Target, a BLUF domain-containing protein from Hymenobacter: MYHIIYSSQAKKAMTLTTLVVLLMQARALNERQHVTGALVYGAGQFMQVMEGEEAVIKDLYERIVQDPRHHDVRKLAEGPIATRSFAQWAMAFGEVPADKFEVLCRVAEYQTPAQMADHLAVGRAVDERLLAKMKELVHMHAKG

Starting minibinder: QFHFKNLSSEEIRELREFFRNPKLYRKAARRFLRQAKKQDPDISEKELEEDLKTFRRYYDEFRDPFKAEGYDDDLYQ

Backbone model:
């Protein structure tokens, strides 16, 4: 089992209907490939976790980087995982206010150069805190 | 069952208008099929049909809470 967590900037502000279309499409594609995860949108930005078979997740990420609906794609975490955090969801979703999205960004950026030198232990701890916050936000701000 | 929770009256109206227009469904479905084929260029027609059924199921799940008097499922065949 493997995951990638990334953030990106929407090319333009997403309307509710464009988000719904994106969710229908992504959920349908994820279901066939046994991909699970979550997407958070706020302040013109995305953050997504994708969980599944390693080769599938790596290939999906490469295609996501090329998606014209966003830019400035930044990989925040990547690696093997013991269990899925979003096993029941092809894509859990939350649309959040800007201040809540800033909290996610701070959690994702909570590392110093010294912490990166001890990255295996710190990297997993950062991933767990980020995933916990994403779970909280999609639970509180679910829109489908 | 409601698929979207905590929607404003404005958001509900927006989605209702979207789901009343079968042309918007067909546009979204065509885009979905292009993405599925791009993701897997060797996809069989059978697999693509199954993907479209999955896409339609998600579409219906989003739409069902917003069905109102005058909706006709046959328009989306």
């Amino acid at each position: 089992m493997y995951h990638i967590i990334y953030s990106s900037q929407a090319k333009k502000a997403m309307t509710l209907t464009t988000l719904v279309v994106l969710l229908m499409q992504a959920r349908a594609l994820n279901e066939r490939q046994h991909v699970t995860g979550a997407l958070v949108y706020g302040a013109g930005q995305f953050m997504q976790v994708m969980e599944g078979e390693e080769a599938v997740i790596k290939d999906l990420y490469e295609r996501i980087v090329q998606d014209p609906r966003h830019h400035d794609v930044r990989k925040l975490a990547e690696g093997p995982i013991a269990t899925r955090s979003f096993a029941q969801w092809a894509m859990a979703f939350g649309e959040v206010p800007a201040d809540k999205f800033e909290v996610l960004c701070r959690v994702a950026e909570y590392q110093t150069p010294a912490q990166m030198a001890d990255h295996l232990a710190v990297g997993r701890a950062v991933d767990e805190r980020l995933l916990a916050k994403m779970k909280e936000l999609v639970h509180m701000h679910a829109k489908g | 069952q409601f698929h979207f929770k905590n929607l404003s009256s404005e958001e509900i109206r927006e989605l209702r208008e979207f789901f009343r227009n079968p042309k918007l469904y067909r546009k979204a479905a065509r885009r979905f099929l292009r993405q599925a084929k791009k993701q897997d260029p060797d996809i069989s027609e059978k697999e693509l049909e199954e993907d479209l059924k999955t896409f339609r199921r998600y579409y219906d799940e989003f739409r069902d809470p917003f069905k109102a008097e005058g909706y006709d499922d046959d328009l989306y065949q």

All structures here are computer models, and every effect on binding is predicted from them rather than measured.

## Mutant 1

Problem: What do Gln39Tyr in the binder's helix 2 and Tyr59Ile in helix 3 do?

Solution: The mutant is a poorer predicted binder than the start, which remains the running best. Tyr39 gains hydrophobic contact with target Leu29, Leu60 and Ile64 but gives up glutamine's hydrogen bond to target Gln33. Ile59 still meets target Met24, with a smaller side chain. Backbone hydrogen bonds also vanish elsewhere, so the added packing may not cover the losses.

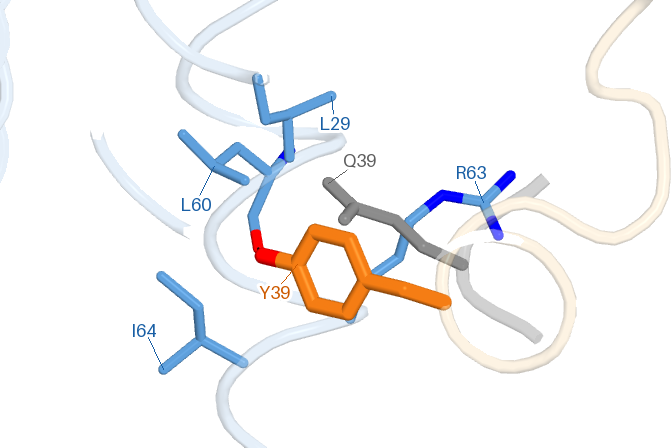
Gln39Tyr overlaid near target Leu29, Leu60, Arg63 and Ile64, with the old side chain gray, the new one orange and target residues blue. In every panel, a dashed line is a polar contact in that particular model; the description keeps to bonds found in a majority of the models.

## Mutant 2

Problem: How does the binder fare with Lys5Tyr, Phe32Gln, Gln39Asp and Phe62Trp?

Solution: It underperforms badly in silico. The pose shifts, and Tyr5 in the N-terminal loop reaches target Val96 and Pro97. However, Gln32 in helix 2 loses target Ala28 and Leu29, Asp39 loses target Gln33, and Trp62 in helix 3 loses target Leu23 and Met24. Weaker central packing is a plausible cause.

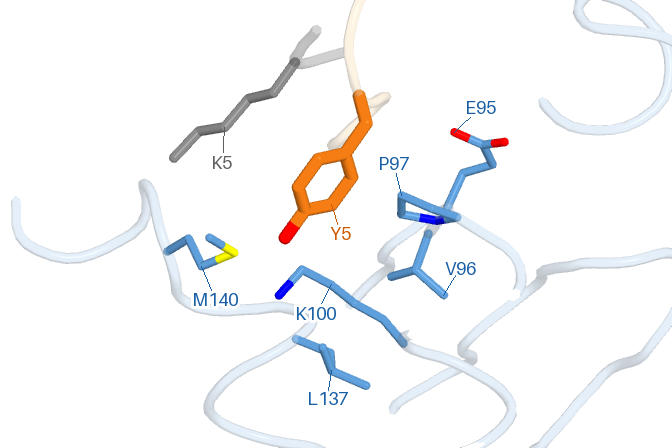
Lys5Tyr overlaid near target Glu95, Val96 and Pro97.

## Mutant 3

Problem: What follows from Glu14Asn, Phe32Trp, Gln39Ser and Tyr59Leu?

Solution: They are expected to hurt greatly, and no reliable complex emerges. The original residues, spread over all three helices, met target Thr17, Leu29, Gln33 and Met24, respectively. Tryptophan may be too bulky at 32 and serine too short at 39, though neither is tested alone.

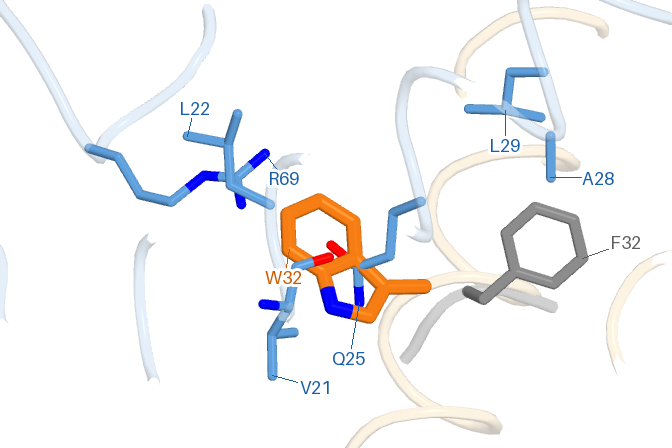
Phe32Trp overlaid near target Gln25, Ala28 and Leu29.

## Mutant 4

Problem: What about Gln35Leu in helix 2, with Ile43Asp in the following loop?

Solution: This is a much poorer predicted binder, with an uncertain placement. Gln35 only grazed target Gln25, Leu29 and Arg69, and Ile43 only grazed target Arg32. Such faint contacts do not explain the drop.

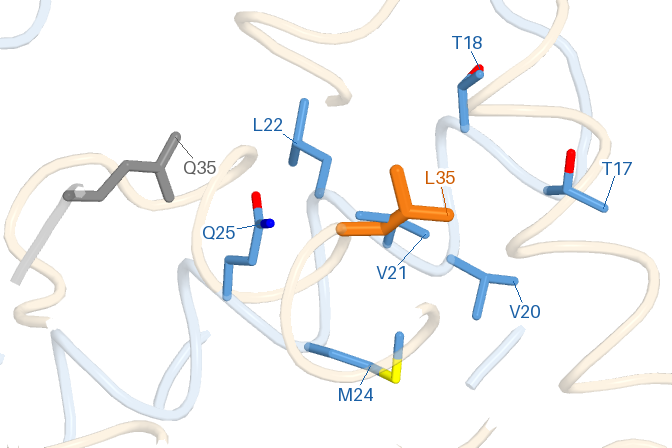
Gln35Leu overlaid near target Val21, Met24 and Gln25.

## Mutant 5

Problem: How do Gln35Ala in helix 2 and Phe55Tyr in helix 3 compare?

Solution: The mutant outperforms the start in silico and becomes the running best, carrying both mutations forward. Tyr55 keeps the ring against target Met24 and Gln25 and adds Ala28, while Ala35 stays peripheral. Binder Phe4 gains target Leu16, Leu19 and Phe93, although binder Glu11 loses its salt bridge to target Lys143. Extra hydrophobic packing may explain the gain, but neither mutation can claim it alone.

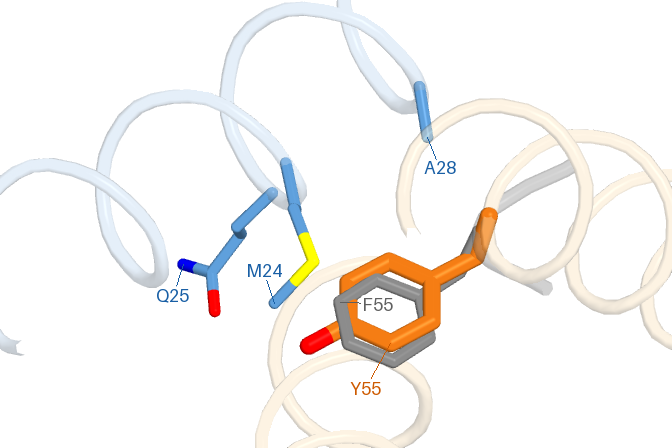
Phe55Tyr with target Met24, Gln25 and Ala28.

## Mutant 6

Problem: What happens with Phe2Tyr, Phe18Val, Phe32Leu and Ala36Tyr?

Solution: Predicted binding is far poorer, and the model cannot place the binder reliably. Phe18 in helix 1 covered target Thr17, Val21 and Met24, and Phe32 covered target Gln25, Ala28 and Leu29. Smaller side chains probably leave this surface underfilled. Positions 2 and 36 had only marginal contact.

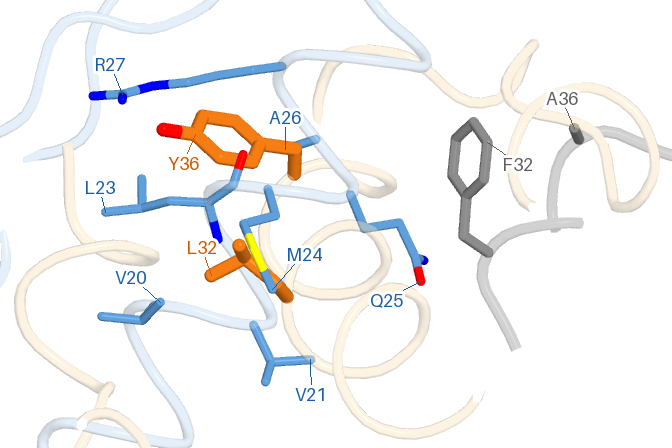
Phe32Leu and Ala36Tyr overlaid near target Val21, Met24 and Gln25.

## Mutant 7

Problem: How does the set Glu11Asn, Phe32Leu, Leu48Phe and Tyr58Glu perform?

Solution: It underperforms severely in silico, yielding no dependable pose. Tyr58 in helix 3 lay against target Met24, Arg27 and Ala28 and hydrogen-bonded to target Glu31. Glutamate removes the ring and could repel Glu31, while the ring at 32 also disappears. Glu11 had touched target Leu16, and Leu48 had no lasting contact.

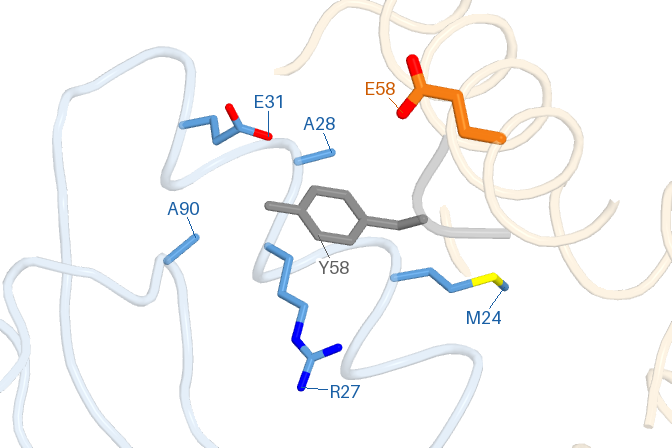
Tyr58Glu overlaid near target Met24, Arg27, Ala28 and Glu31.

## Mutant 8

Problem: What is the effect of Glu11Lys and Leu15Ala in helix 1, with Phe32Leu and Lys38Leu in helix 2?

Solution: Together they are expected to hurt. In a shifted pose, Lys11 forms a salt bridge with target Glu95, Ala15 still touches target Leu16, and Leu38 makes no lasting contact. Leu32 trades target Ala28 and Leu29 for Val21 and Met24, suggesting that leucine does not hold the helix where phenylalanine did.

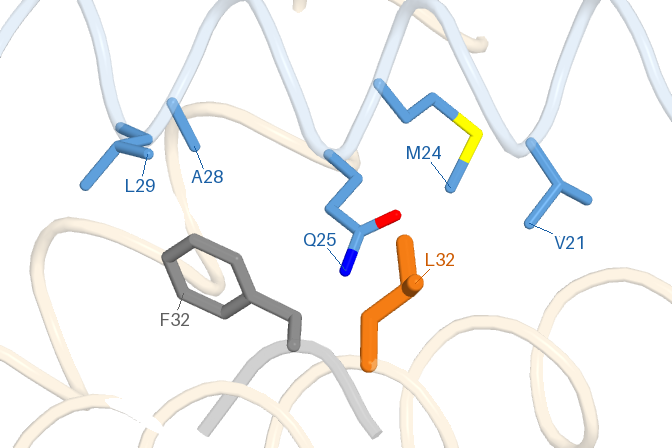
Phe32Leu with target Val21, Met24, Gln25, Ala28 and Leu29.

## Mutant 9

Problem: Do Ala36Leu and Lys38Ala, both in helix 2, change anything?

Solution: Predicted binding is about the same, so neither is kept. The longer Leu36 rests against target Leu29 and Arg32, while Ala38, like the lysine, only brushes target Arg63. Binder Lys5 loses its hydrogen bond to the backbone of target Met140, perhaps offsetting the new packing.

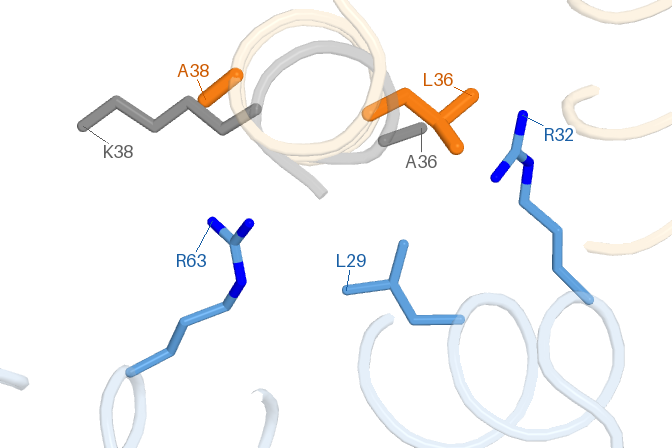
Ala36Leu and Lys38Ala with target Leu29, Arg32 and Arg63.

## Mutant 10

Problem: What comes of Phe4Tyr in the N-terminal loop and Phe62His in helix 3?

Solution: The pair makes a far poorer predicted binder, lacking a trustworthy pose. Phe4 sat among target Leu16, Leu19, Val20 and Phe93, and Phe62 against target Val20, Leu23, Met24 and Arg27. Both replacements bring polar atoms to largely hydrophobic surroundings, where they may lack hydrogen-bond partners.

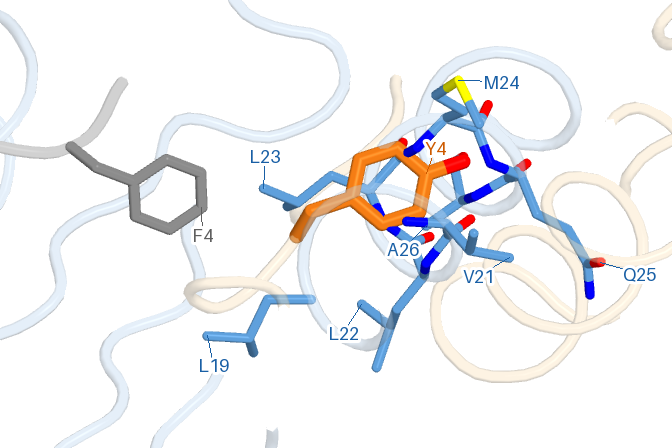
Phe4Tyr overlaid near target Leu19, Leu23 and Met24.

## Mutant 11

Problem: How does loop mutation His3Met fare alongside Ala36Leu?

Solution: The mutant ties with the running best in silico and is not adopted. Met3 exchanges histidine's hydrogen bond to target Arg27 for packing against target Phe93, and Leu36 touches target Arg32. Lost polar contacts and new nonpolar ones seem to balance.

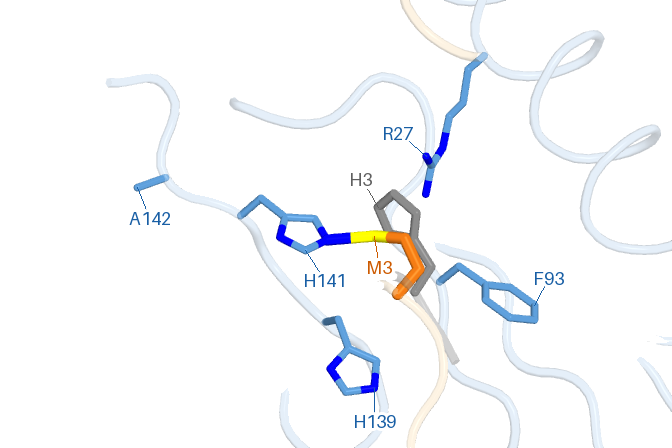
His3Met with target Arg27, Phe93 and His139.

## Mutant 12

Problem: What do Phe2Tyr, Glu14Ile, Gln39Phe and Glu47Asp do together?

Solution: They are expected to hurt substantially, and the binding mode becomes uncertain. Glu14 hydrogen-bonded to target Thr17, and Gln39 to target Gln33. Isoleucine and phenylalanine side chains cannot replace those bonds, which may contribute. Phe2 and Glu47 were only at the fringe.

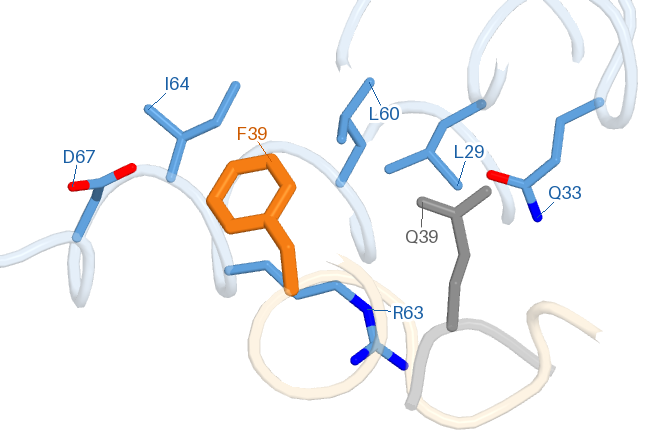
Gln39Phe overlaid near target Leu29, Gln33 and Arg63.

## Mutant 13

Problem: What if His3Ile accompanies Asp51Ser, Tyr55His and Tyr59His in helix 3?

Solution: The mutant falls far behind in silico, with no convincing complex. Serine cannot reproduce Asp51's salt bridge to target Arg32, nor isoleucine His3's hydrogen bond to target Arg27. Both tyrosines covered target Met24, which smaller, more polar histidines probably suit less well.

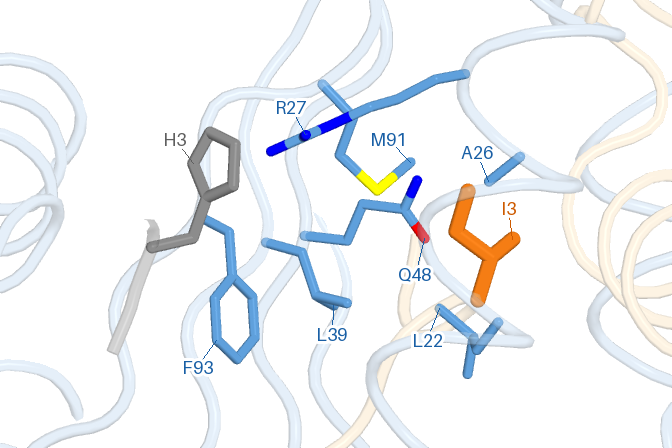
His3Ile overlaid near target Arg27, Met91 and Phe93.

## Mutant 14

Problem: How does the binder respond to Phe2Tyr and Arg57Tyr?

Solution: It becomes a much poorer predicted binder, without a reliable pose. Arg57 in helix 3 formed a salt bridge with target Glu31, which neutral tyrosine cannot do. Phe2 only skimmed the target's C-terminal tail, but every mutant carrying Tyr2 has fared badly, so the cause is unresolved.

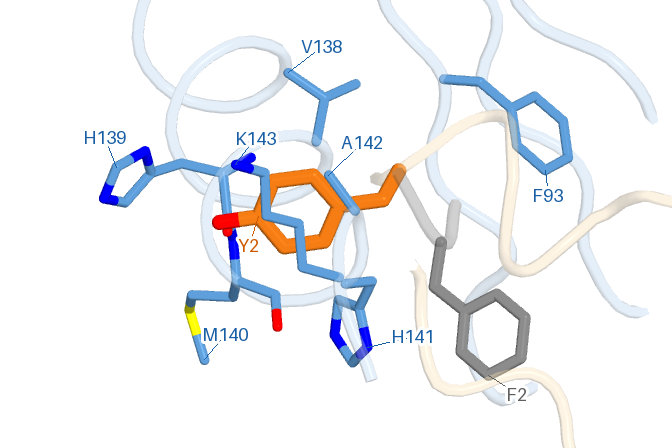
Phe2Tyr overlaid near target His141, Ala142 and Lys143.

## Mutant 15

Problem: What results from Gln1Arg, Phe2Ile, Lys38Arg and Leu48Tyr?

Solution: A large loss in binding is predicted. Arg1 and Tyr48 make no lasting contact, Ile2 grazes target His139, and Arg38 grazes target Arg63. The original residues were similarly peripheral, so the contacts leave this result unexplained.

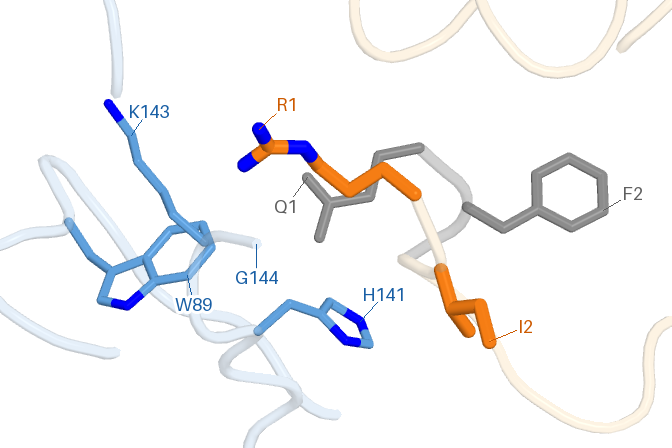
Phe2Ile and Gln1Arg with target His141, Lys143 and Gly144.

## Mutant 16

Problem: Where do Phe2Trp and Gln39Asp leave the design?

Solution: It stays level in silico, and the running best stands. Trp2 has no persistent contact. Asp39 loses the hydrogen bond to target Gln33 but forms salt bridges with target Arg32 and Arg63, apparently an even trade. This suggests that mutant 2's decline owed more to its other mutations.

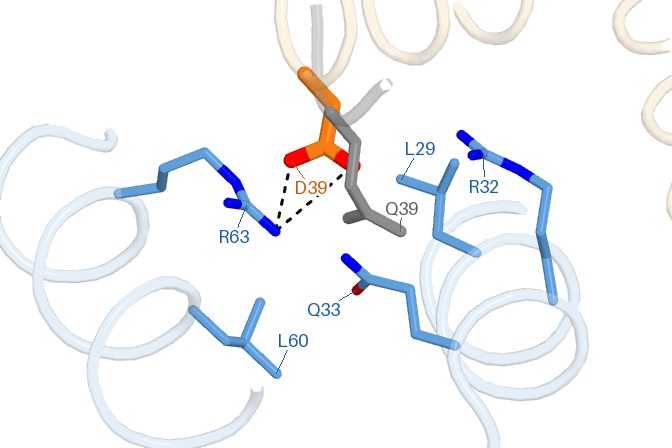
Gln39Asp with target Arg32, Gln33 and Arg63.

## Mutant 17

Problem: What about Ala28Ile and Ala35Arg in helix 2, with Arg57Asn and Phe62Ser in helix 3?

Solution: These are expected to hurt badly, and no credible pose is found. Ser62 removes the ring covering target Val20, Leu23 and Met24, and Asn57 removes the charge paired with target Glu31. Larger residues replacing the alanines might also crowd target Val21 and Gln25.

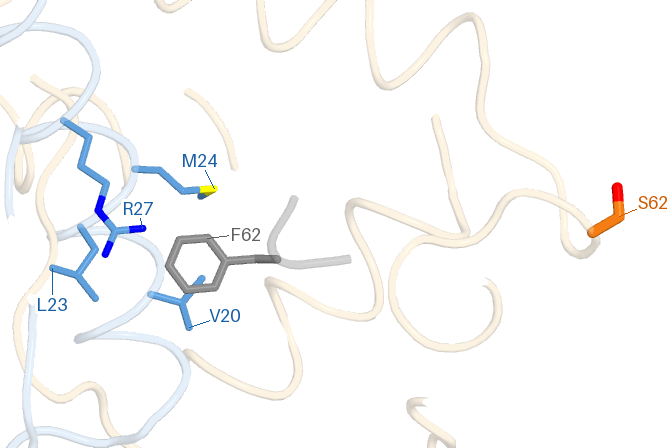
Phe62Ser overlaid near target Val20, Leu23, Met24 and Arg27.

## Mutant 18

Problem: How do Leu7Ala, Lys38Ala, Thr54Ala and Tyr55Phe perform?

Solution: The mutant is a better predicted binder and becomes the running best. Ala7 in the loop eases away from target Leu16, while binder Leu15 gains packing and a backbone hydrogen bond with target Thr17. Ala38's backbone bonds to target Arg63. In helix 3, Ala54 keeps target Ala28 but loses Glu31, and the restored Phe55 still covers target Met24 and Gln25. Smaller side chains may let the helices settle, though no single mutation earns the credit.

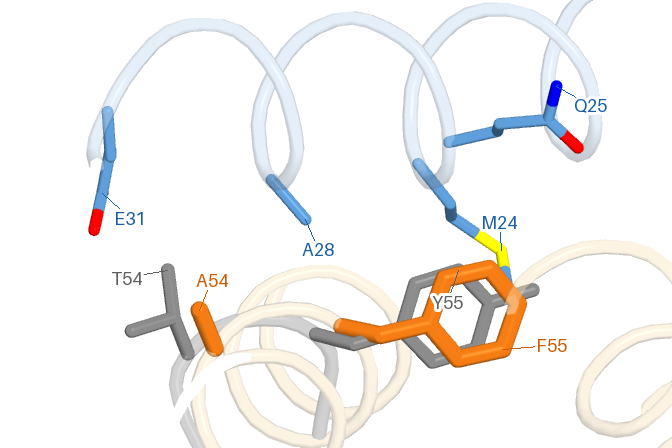
Tyr55Phe and Thr54Ala with target Met24, Gln25, Ala28 and Glu31.

## Mutant 19

Problem: What happens with Gln1Thr, Phe4Tyr, Ala38Trp and Ile43Trp?

Solution: The mutant underperforms heavily in silico, and its placement is unreliable. Tyr4 again adds a hydroxyl where phenylalanine met target Leu16 and Val20. Tryptophans may crowd target Arg63 and Arg32, which Ala38 and Ile43 contacted. Gln1 was marginal.

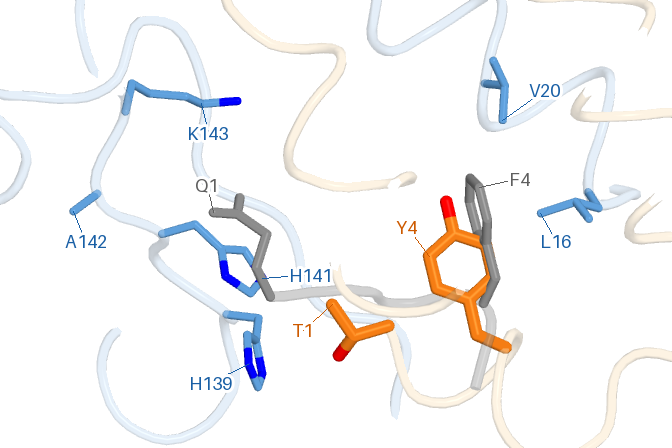
Phe4Tyr and Gln1Thr with target Leu16, Val20, His141 and Lys143.

## The final design

Mutant 18 is the best predicted binder overall, differing from the start by Leu7Ala, Gln35Ala, Lys38Ala and Thr54Ala: QFHFKNASSEEIRELREFFRNPKLYRKAARRFLRAAKAQDPDISEKELEEDLKAFRRYYDEFRDPFKAEGYDDDLYQ

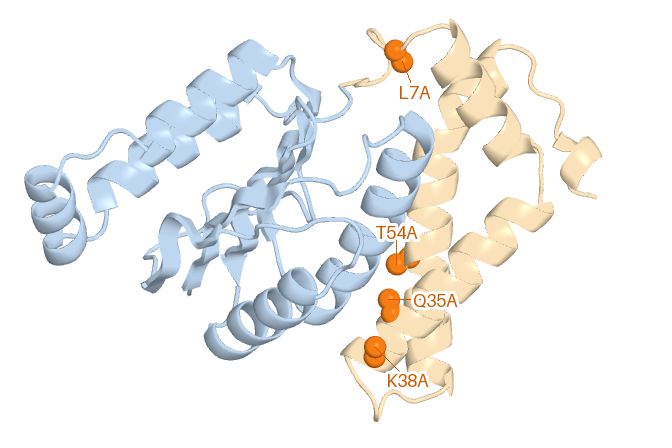
The final complex, with the target pale blue, the binder pale orange and side chains that differ from the start as orange spheres.

## What this target wants

The predictions favor hydrophobic, mostly aromatic cover along the target helix from Leu16 to Leu29. Binder Phe4, Leu15, Phe18, Phe32, Tyr58, Tyr59 and Phe62 supply it, along with phenylalanine or tyrosine at 55.

Around that core they favor complementary polar groups: binder Asp40 and Asp51 facing target Arg32, and binder Arg57 and the Tyr58 hydroxyl facing target Glu31. Binder position 39 accepts glutamine for target Gln33 or aspartate for the nearby target arginines. Alanine suits binder positions 7, 35, 38 and 54, while extra packing at 36 brings no evident gain.

The predictions argue against replacing binder Phe32 or Phe62, putting tyrosine at 2 or 4, or removing the salt bridges of helix 3. Each warning comes from combined mutations, so individual effects remain inferences.